Scientist: The surface this nanobody covers is a patch of helices and loops near the C-terminal end of its target, an ImmA/IrrE family metallo-endopeptidase from the Terrabacteria group.

The target sequence is: MREASEIELIWAENLPDGVLGATNGKQIWLSSKQFQTERRCTLTHELVHIELGHDGCQPVAVEKQVCVEAARRLITIDQLRTWLPWALSMEELAECLWVDEDTLKARLENLTAEELQELSTVLSD

The starting nanobody is: DVQLQASGGGSVQAGGSLRLSCVASQNFDNIRSAGWYRQVPGSQRERVALIRHILIIYAGSVEGRFTISRDNAKNSIYLQMNNLKPEDSAVYYCRAQFSSEYWGQGTQVTVSS

Folding the sequences together gives this model.
Amino acid sequence: MREASEIELIWAENLPDGVLGATNGKQIWLSSKQFQTERRCTLTHELVHIELGHDGCQPVAVEKQVCVEAARRLITIDQLRTWLPWALSMEELAECLWVDEDTLKARLENLTAEELQELSTVLSD
Amino acid sequence: DVQLQASGGGSVQAGGSLRLSCVASQNFDNIRSAGWYRQVPGSQRERVALIRHILIIYAGSVEGRFTISRDNAKNSIYLQMNNLKPEDSAVYYCRAQFSSEYWGQGTQVTVSS
């Protein structure tokens, strides 16, 4: 992570439609029109871009890689072990984990073999 | 009350394939989990495959050979079984869980060597 004094956080009311956050490597713009949960996910996503040295638009494959890495930081395997057996829906699970559903989907679709085995042992039917 | 109808079982030679189907009397919009289980007489029923939300989990003995899937438009759960082995012979049951759990009646799979 770059030093915190070199990264400026800017709240924006007028980002383009569908854009929740953006970065140029030194500044992070976050839409002020999103809920706290979405802000948390968006901020983590932009921090991953900065950590990887991205300073502009990235190819779709790279954006997907960033989403997966952000999801891994936001959702630990221990949190999944706790909430996955309880949740009745993806929406409820996302609420319990304090993430948006896109982040949750990225996490669940990219579990390692070891993580899948751990979850299998706590899912009783 | 939800009813599950399992079908697609039968006899097949080792190395063959079968596709099991399970049709529910209720749509799957609020389904919590769906799965396939199997039982050999005298043994406990074992989980073969599970879908929980978007997560899919297989028993180690079938991983890479079996594929569970779900078609919400047809209220159906499937199990594609490839490269079948004699030890896969069992009665296969589908299970669906909403607020309560429901089981199908079972379908026999017999794999000859």

Numbering each chain sequentially, without an antibody scheme, how do they meet?

Colleague: The binder's CDR2 lies against target residues including P85, M90, L108 and L123. Its CDR1 residue R32 reaches target P85 and L88, while its framework residues Y37 and R47 engage the target's tail. All structures and binding effects here are predictions from modelled interfaces, not measurements.

Scientist: Would binder substitutions H53→M and R95→F together mature affinity?

Colleague: Yes, predicted affinity rises, and this becomes the reference, the design that subsequent trials build on. In CDR2, H53 hydrogen-bonds to the backbone of target A87 and touches L88, S89 and M90. Methionine gives up that bond and L88 but reaches the hydrophobic L84 and L93. In CDR3, F95 loses arginine's contact with target D125. Better nonpolar packing is plausible, but neither substitution is isolated.

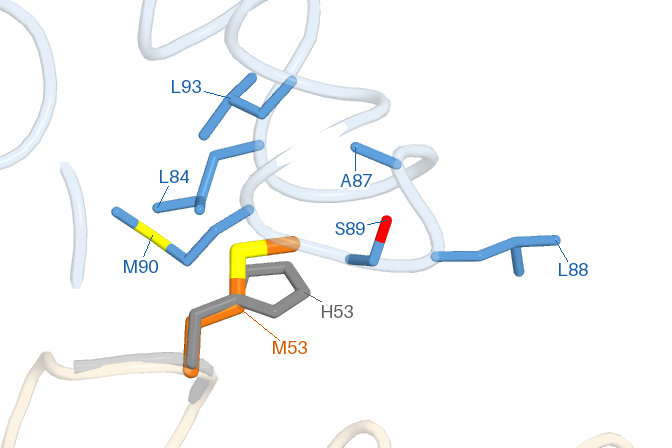
H53→M beside target L84, A87, L88, S89, M90 and L93, with the old side chain gray, the new orange and target residues blue. In every panel, a dashed line is a polar contact in that particular model; a bond that most other predictions lack is treated as absent in the text.

Scientist: If I54→W were the only difference from the reference, would binding stay the same?

Colleague: No, predicted binding falls sharply. This CDR2 isoleucine rests against target M90, K105 and L108, and with tryptophan the binder cannot be placed reliably. The double ring may be too bulky.

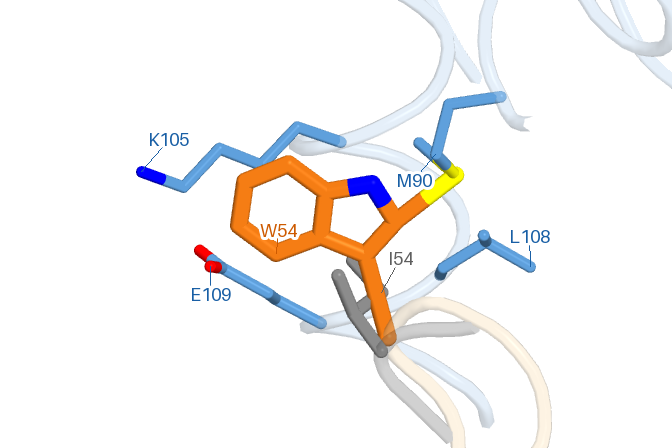
I54→W beside target M90, K105, L108 and E109.

Scientist: Do L55→G and I56→Y, both in CDR2, loosen the binder's hold?

Colleague: Yes, the modelled hold weakens. L55 meets target L84 and L108, while I56 grazes target L116. Neither replacement keeps a steady contact, and the binder sits differently. Losing leucine's hydrophobic side chain is a likely cost, though tyrosine may contribute.

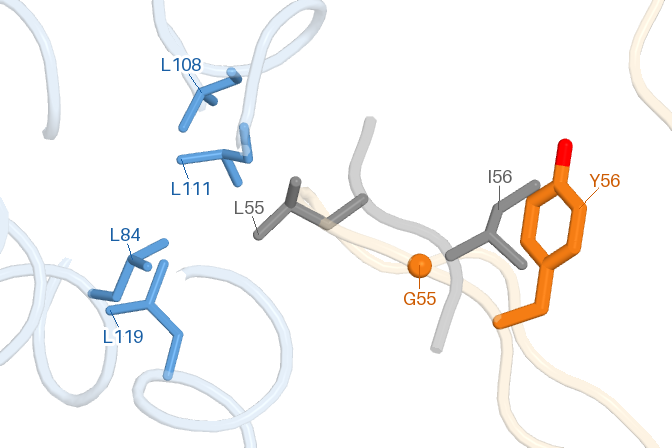
L55→G and I56→Y with target L84, L108, L111 and L119.

Scientist: Up, down or flat: binding after L55→F?

Colleague: Far down, by prediction. Leucine's fit against target L84 and L108 gives way to an uncertain placement. Phenylalanine is also hydrophobic, so size or shape probably matters here.

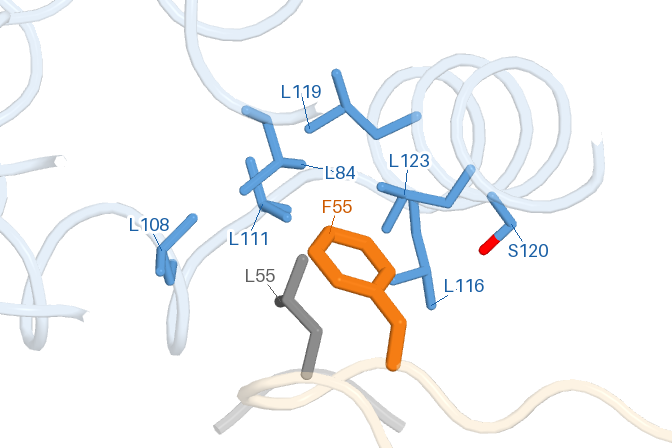
L55→F among target L84, L108, L111, L116 and L119.

Scientist: How do R32→K and M53→L affect the thermodynamic favorability of binding?

Colleague: It is predicted to stay about level, so neither is kept. Lysine retains target L88 but loses arginine's hydrogen bond to the P85 backbone. Leucine retains target S89 and M90 but loses L84, A87 and L93. Binder L55 gains target L111, though the contacts don't clearly explain the tie.

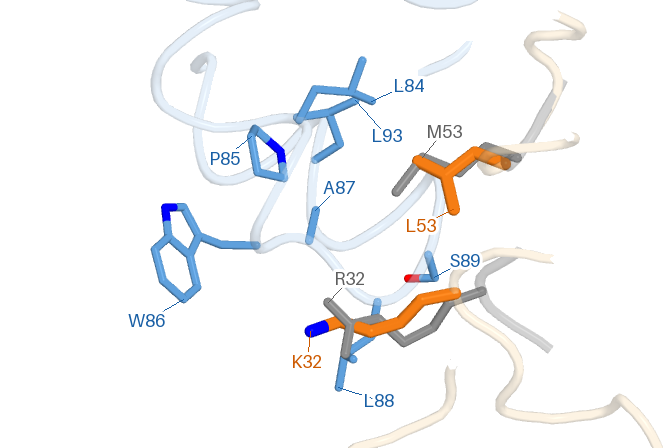
M53→L and R32→K with target L84 through S89 and L93.

Scientist: True or false: R52→H with I54→R changes binding very little.

Colleague: False; computed binding deteriorates. In CDR2, R52 hydrogen-bonds to the target backbone at L84, P85 and A87, whereas histidine keeps only the L84 bond. R54 forms a salt bridge with target E109 but abandons K105 and L108. That charge pair may not repay the lost packing.

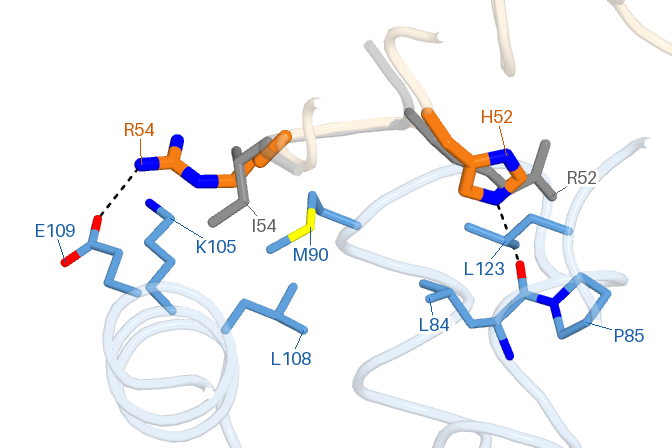
R52→H and I54→R with target L84, P85, M90, K105, L108 and E109.

Scientist: Would I54→Q with L55→F count as affinity maturation?

Colleague: No, predicted affinity erodes severely. The original pair covers target L84, M90, K105 and L108, while the variant finds no convincing position. L55→F alone is already very damaging, so glutamine's share is unknown.

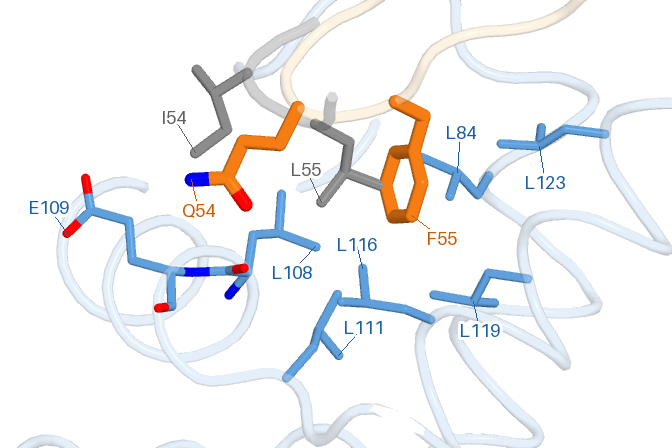
L55→F and I54→Q with target L84, L108, E109 and L111.

Scientist: With I57→Q as the only difference, would binding be unchanged?

Colleague: No, it is expected to drop steeply. I57, in CDR2, lies against target S120, and with glutamine the docking becomes unreliable. A polar amide may suit this leucine-rich stretch of the target poorly.

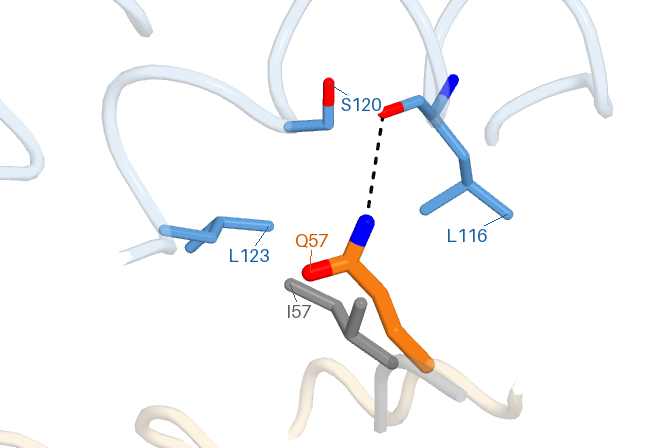
I57→Q beside target L116, S120 and L123.

Scientist: Does L55→Y reduce the binder's grip?

Colleague: Yes, the predicted grip is much weaker. No dependable arrangement replaces leucine's contacts with target L84 and L108. As with phenylalanine, an aromatic ring seems not to fit.

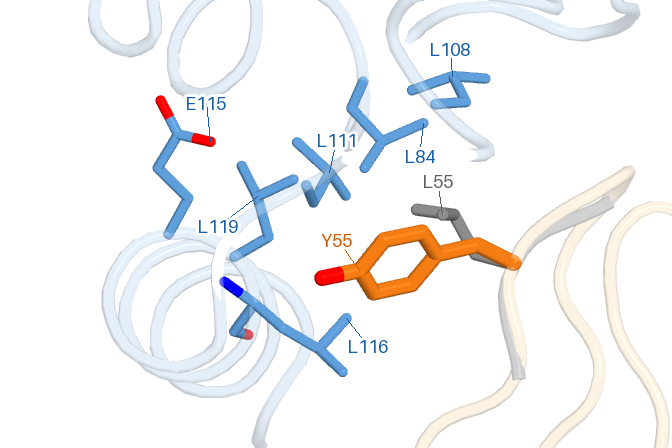
L55→Y, laid onto the reference's pose, with target L84, L108, L111, E115, L116 and L119.

Scientist: Does binding go up, down or stay flat after M53→F?

Colleague: Up, in the prediction, making this the reference. Phenylalanine keeps methionine's contacts with target L84, A87, S89, M90 and L93, and adds L88. Its broad ring probably covers this largely nonpolar patch more fully. Binder L55 also shifts from target L108 toward L116 and L119.

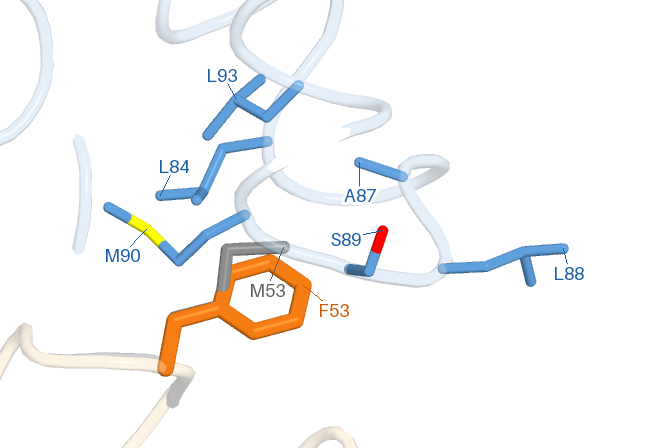
M53→F beside target L84, A87, L88, S89, M90 and L93.

Scientist: What do R32→K and R52→H do to the favorability of binding?

Colleague: Computed favorability goes up, and both enter the reference. R32 here bonds to the backbone of target A87 and touches L88. Lysine keeps those, lies against A87 and adds a backbone bond to P85. H52 keeps target L84 and L123 but releases P85 and A87. Lysine may be taking over backbone sites that the shorter histidine vacates. Each appeared earlier in other company without a gain, so context seems to matter.

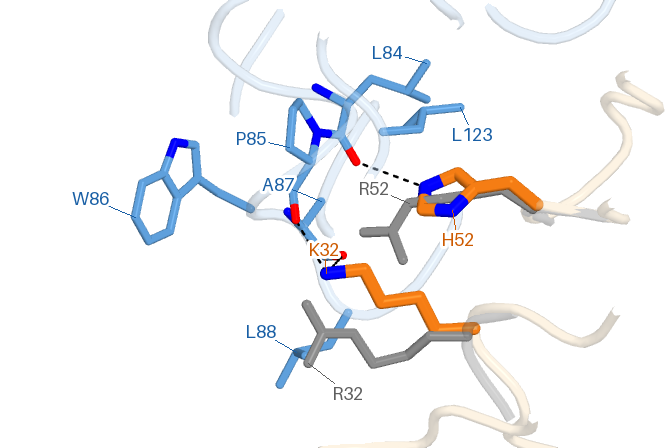
R52→H and R32→K with target L84 through L88 and L123.

Scientist: True or false: K32→N with I57→W makes little difference.

Colleague: False; predicted binding deteriorates greatly. The reference reaches target P85, A87, L88 and S120 through these positions, but the variant has no trustworthy placement. Asparagine may be too short, tryptophan too large, or both.

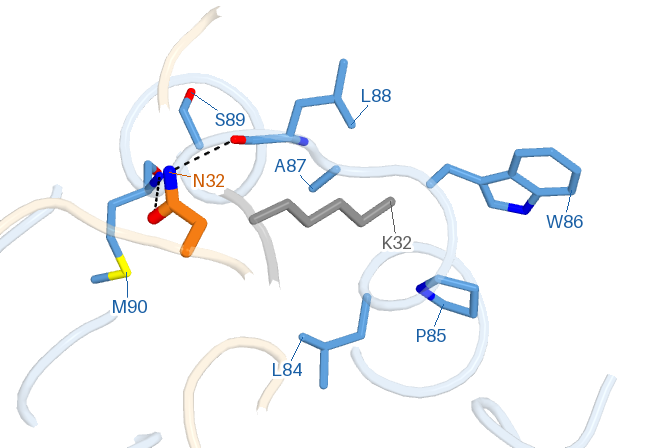
K32→N beside target L84 through M90.

Scientist: Is I57→F with F98→W an affinity-maturing change?

Colleague: No, predicted affinity stays about flat, and the reference stands. F57 keeps target S120 and adds L116, L119 and L123, while CDR3 position 98 only brushes target L88 with either ring. The wider contact brings no evident gain.

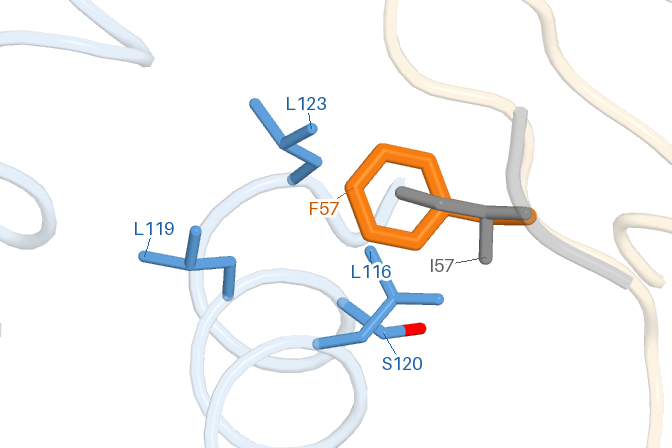
I57→F beside target L116, L119, S120 and L123.

Scientist: If only Q97→R differed, would binding remain the same?

Colleague: Yes, roughly the same by prediction, so it isn't kept. Neither side chain at this CDR3 position steadily touches the target, which probably leaves the added charge without a partner.

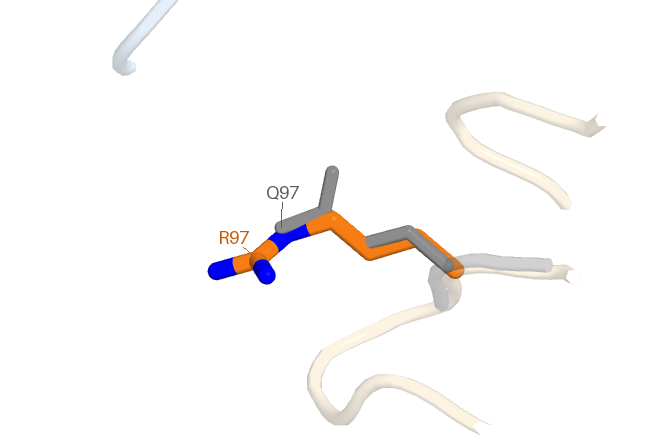
Q97→R, with no target residue close enough to draw.

Scientist: Do I57→F and S100→T weaken the hold?

Colleague: No, the modelled hold is essentially unaffected, and neither is adopted. F57 again extends from target S120 to the neighboring leucines, and CDR3 position 100 makes no steady contact before or after. Phenylalanine appears tolerated at 57.

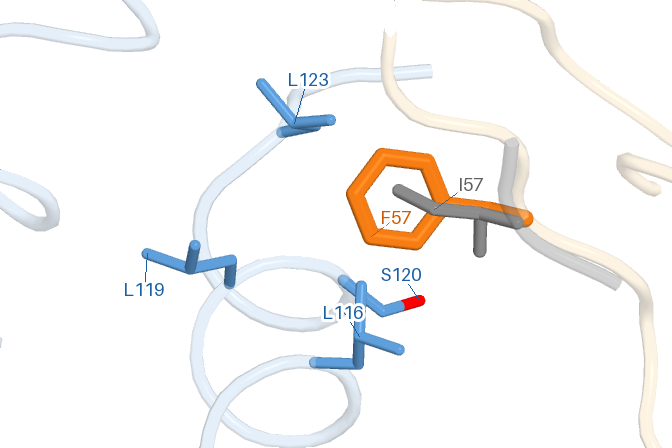
I57→F with target L116, L119, S120 and L123.

Scientist: Up, down or flat after I54→L with I57→M?

Colleague: Predicted binding goes down. L54 keeps target K105, L108 and E109 and adds M90, while M57 keeps target S120 and adds L116 and L123. These contacts don't explain the decline, though isoleucine's branching near the backbone might help shape the loop.

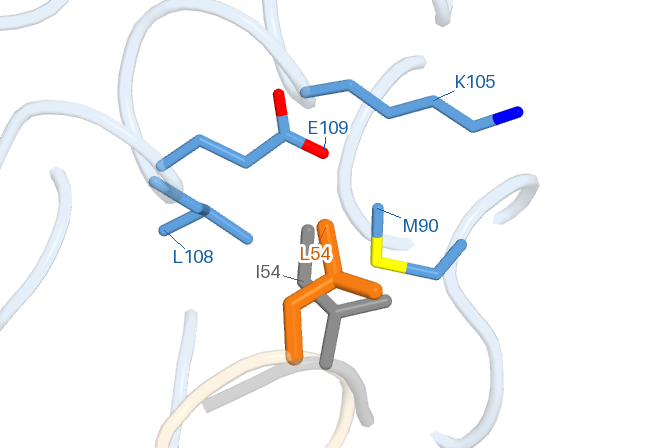
I54→L beside target M90, K105, L108 and E109.

Scientist: How does K32→W affect the favorability of binding?

Colleague: It falls a long way in the prediction. Tryptophan still touches target L88 but loses lysine's hydrogen bonds to the P85 and A87 backbone. A flexible chain ending in an amine probably reaches those carbonyls better than a rigid ring.

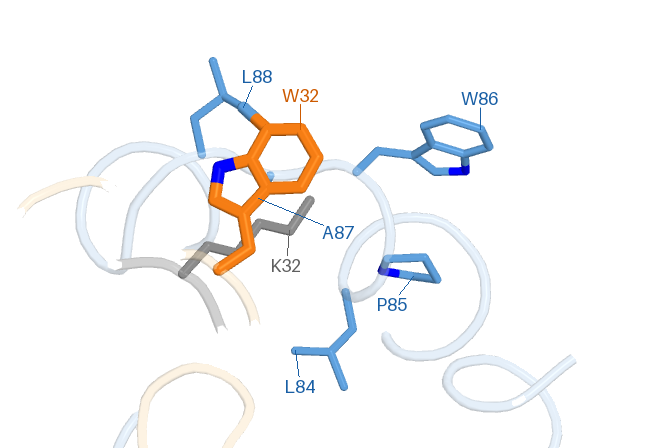
K32→W beside target L84, P85, W86, A87 and L88.

Scientist: Which design comes out best overall?

Colleague: The one carrying R32→K, R52→H, H53→F and R95→F. It is predicted to bind far better than the start, with moderate confidence in its interface.

Its sequence is: DVQLQASGGGSVQAGGSLRLSCVASQNFDNIKSAGWYRQVPGSQRERVALIHFILIIYAGSVEGRFTISRDNAKNSIYLQMNNLKPEDSAVYYCFAQFSSEYWGQGTQVTVSS

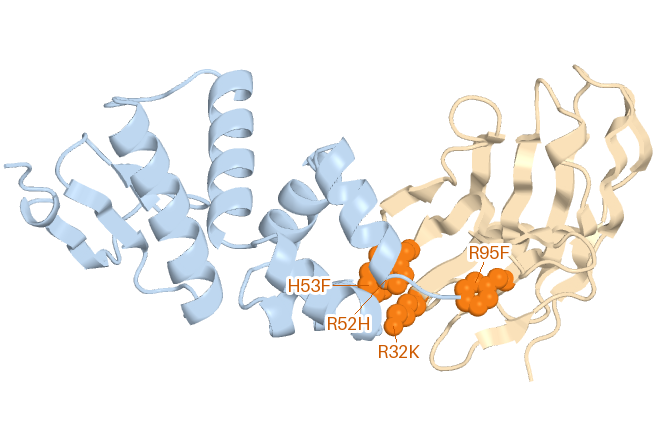
The whole final complex, with the target pale blue, the binder pale orange and side chains that differ from the start as orange spheres.

Scientist: What does this target want from a binder?

Colleague: The predictions favor a hydrophobic CDR2 with closely fitted side chains. Binder F53 spreads its ring over target L84, L88, M90 and L93. Binder I54 and L55 set smaller aliphatic groups around target L108, and position 57 takes isoleucine or phenylalanine against target S120. Around that core, they favor hydrogen bonds to the target's backbone: binder K32 to P85 and A87, H52 to L84, R47 to S120 and L123, and Y37 to D125, although those framework residues are never varied.

They disfavor tryptophan at binder position 32 or 54, phenylalanine or tyrosine at 55, and glutamine at 57. Glycine at 55 and arginine at 54 are suspect too, though seen only in paired substitutions.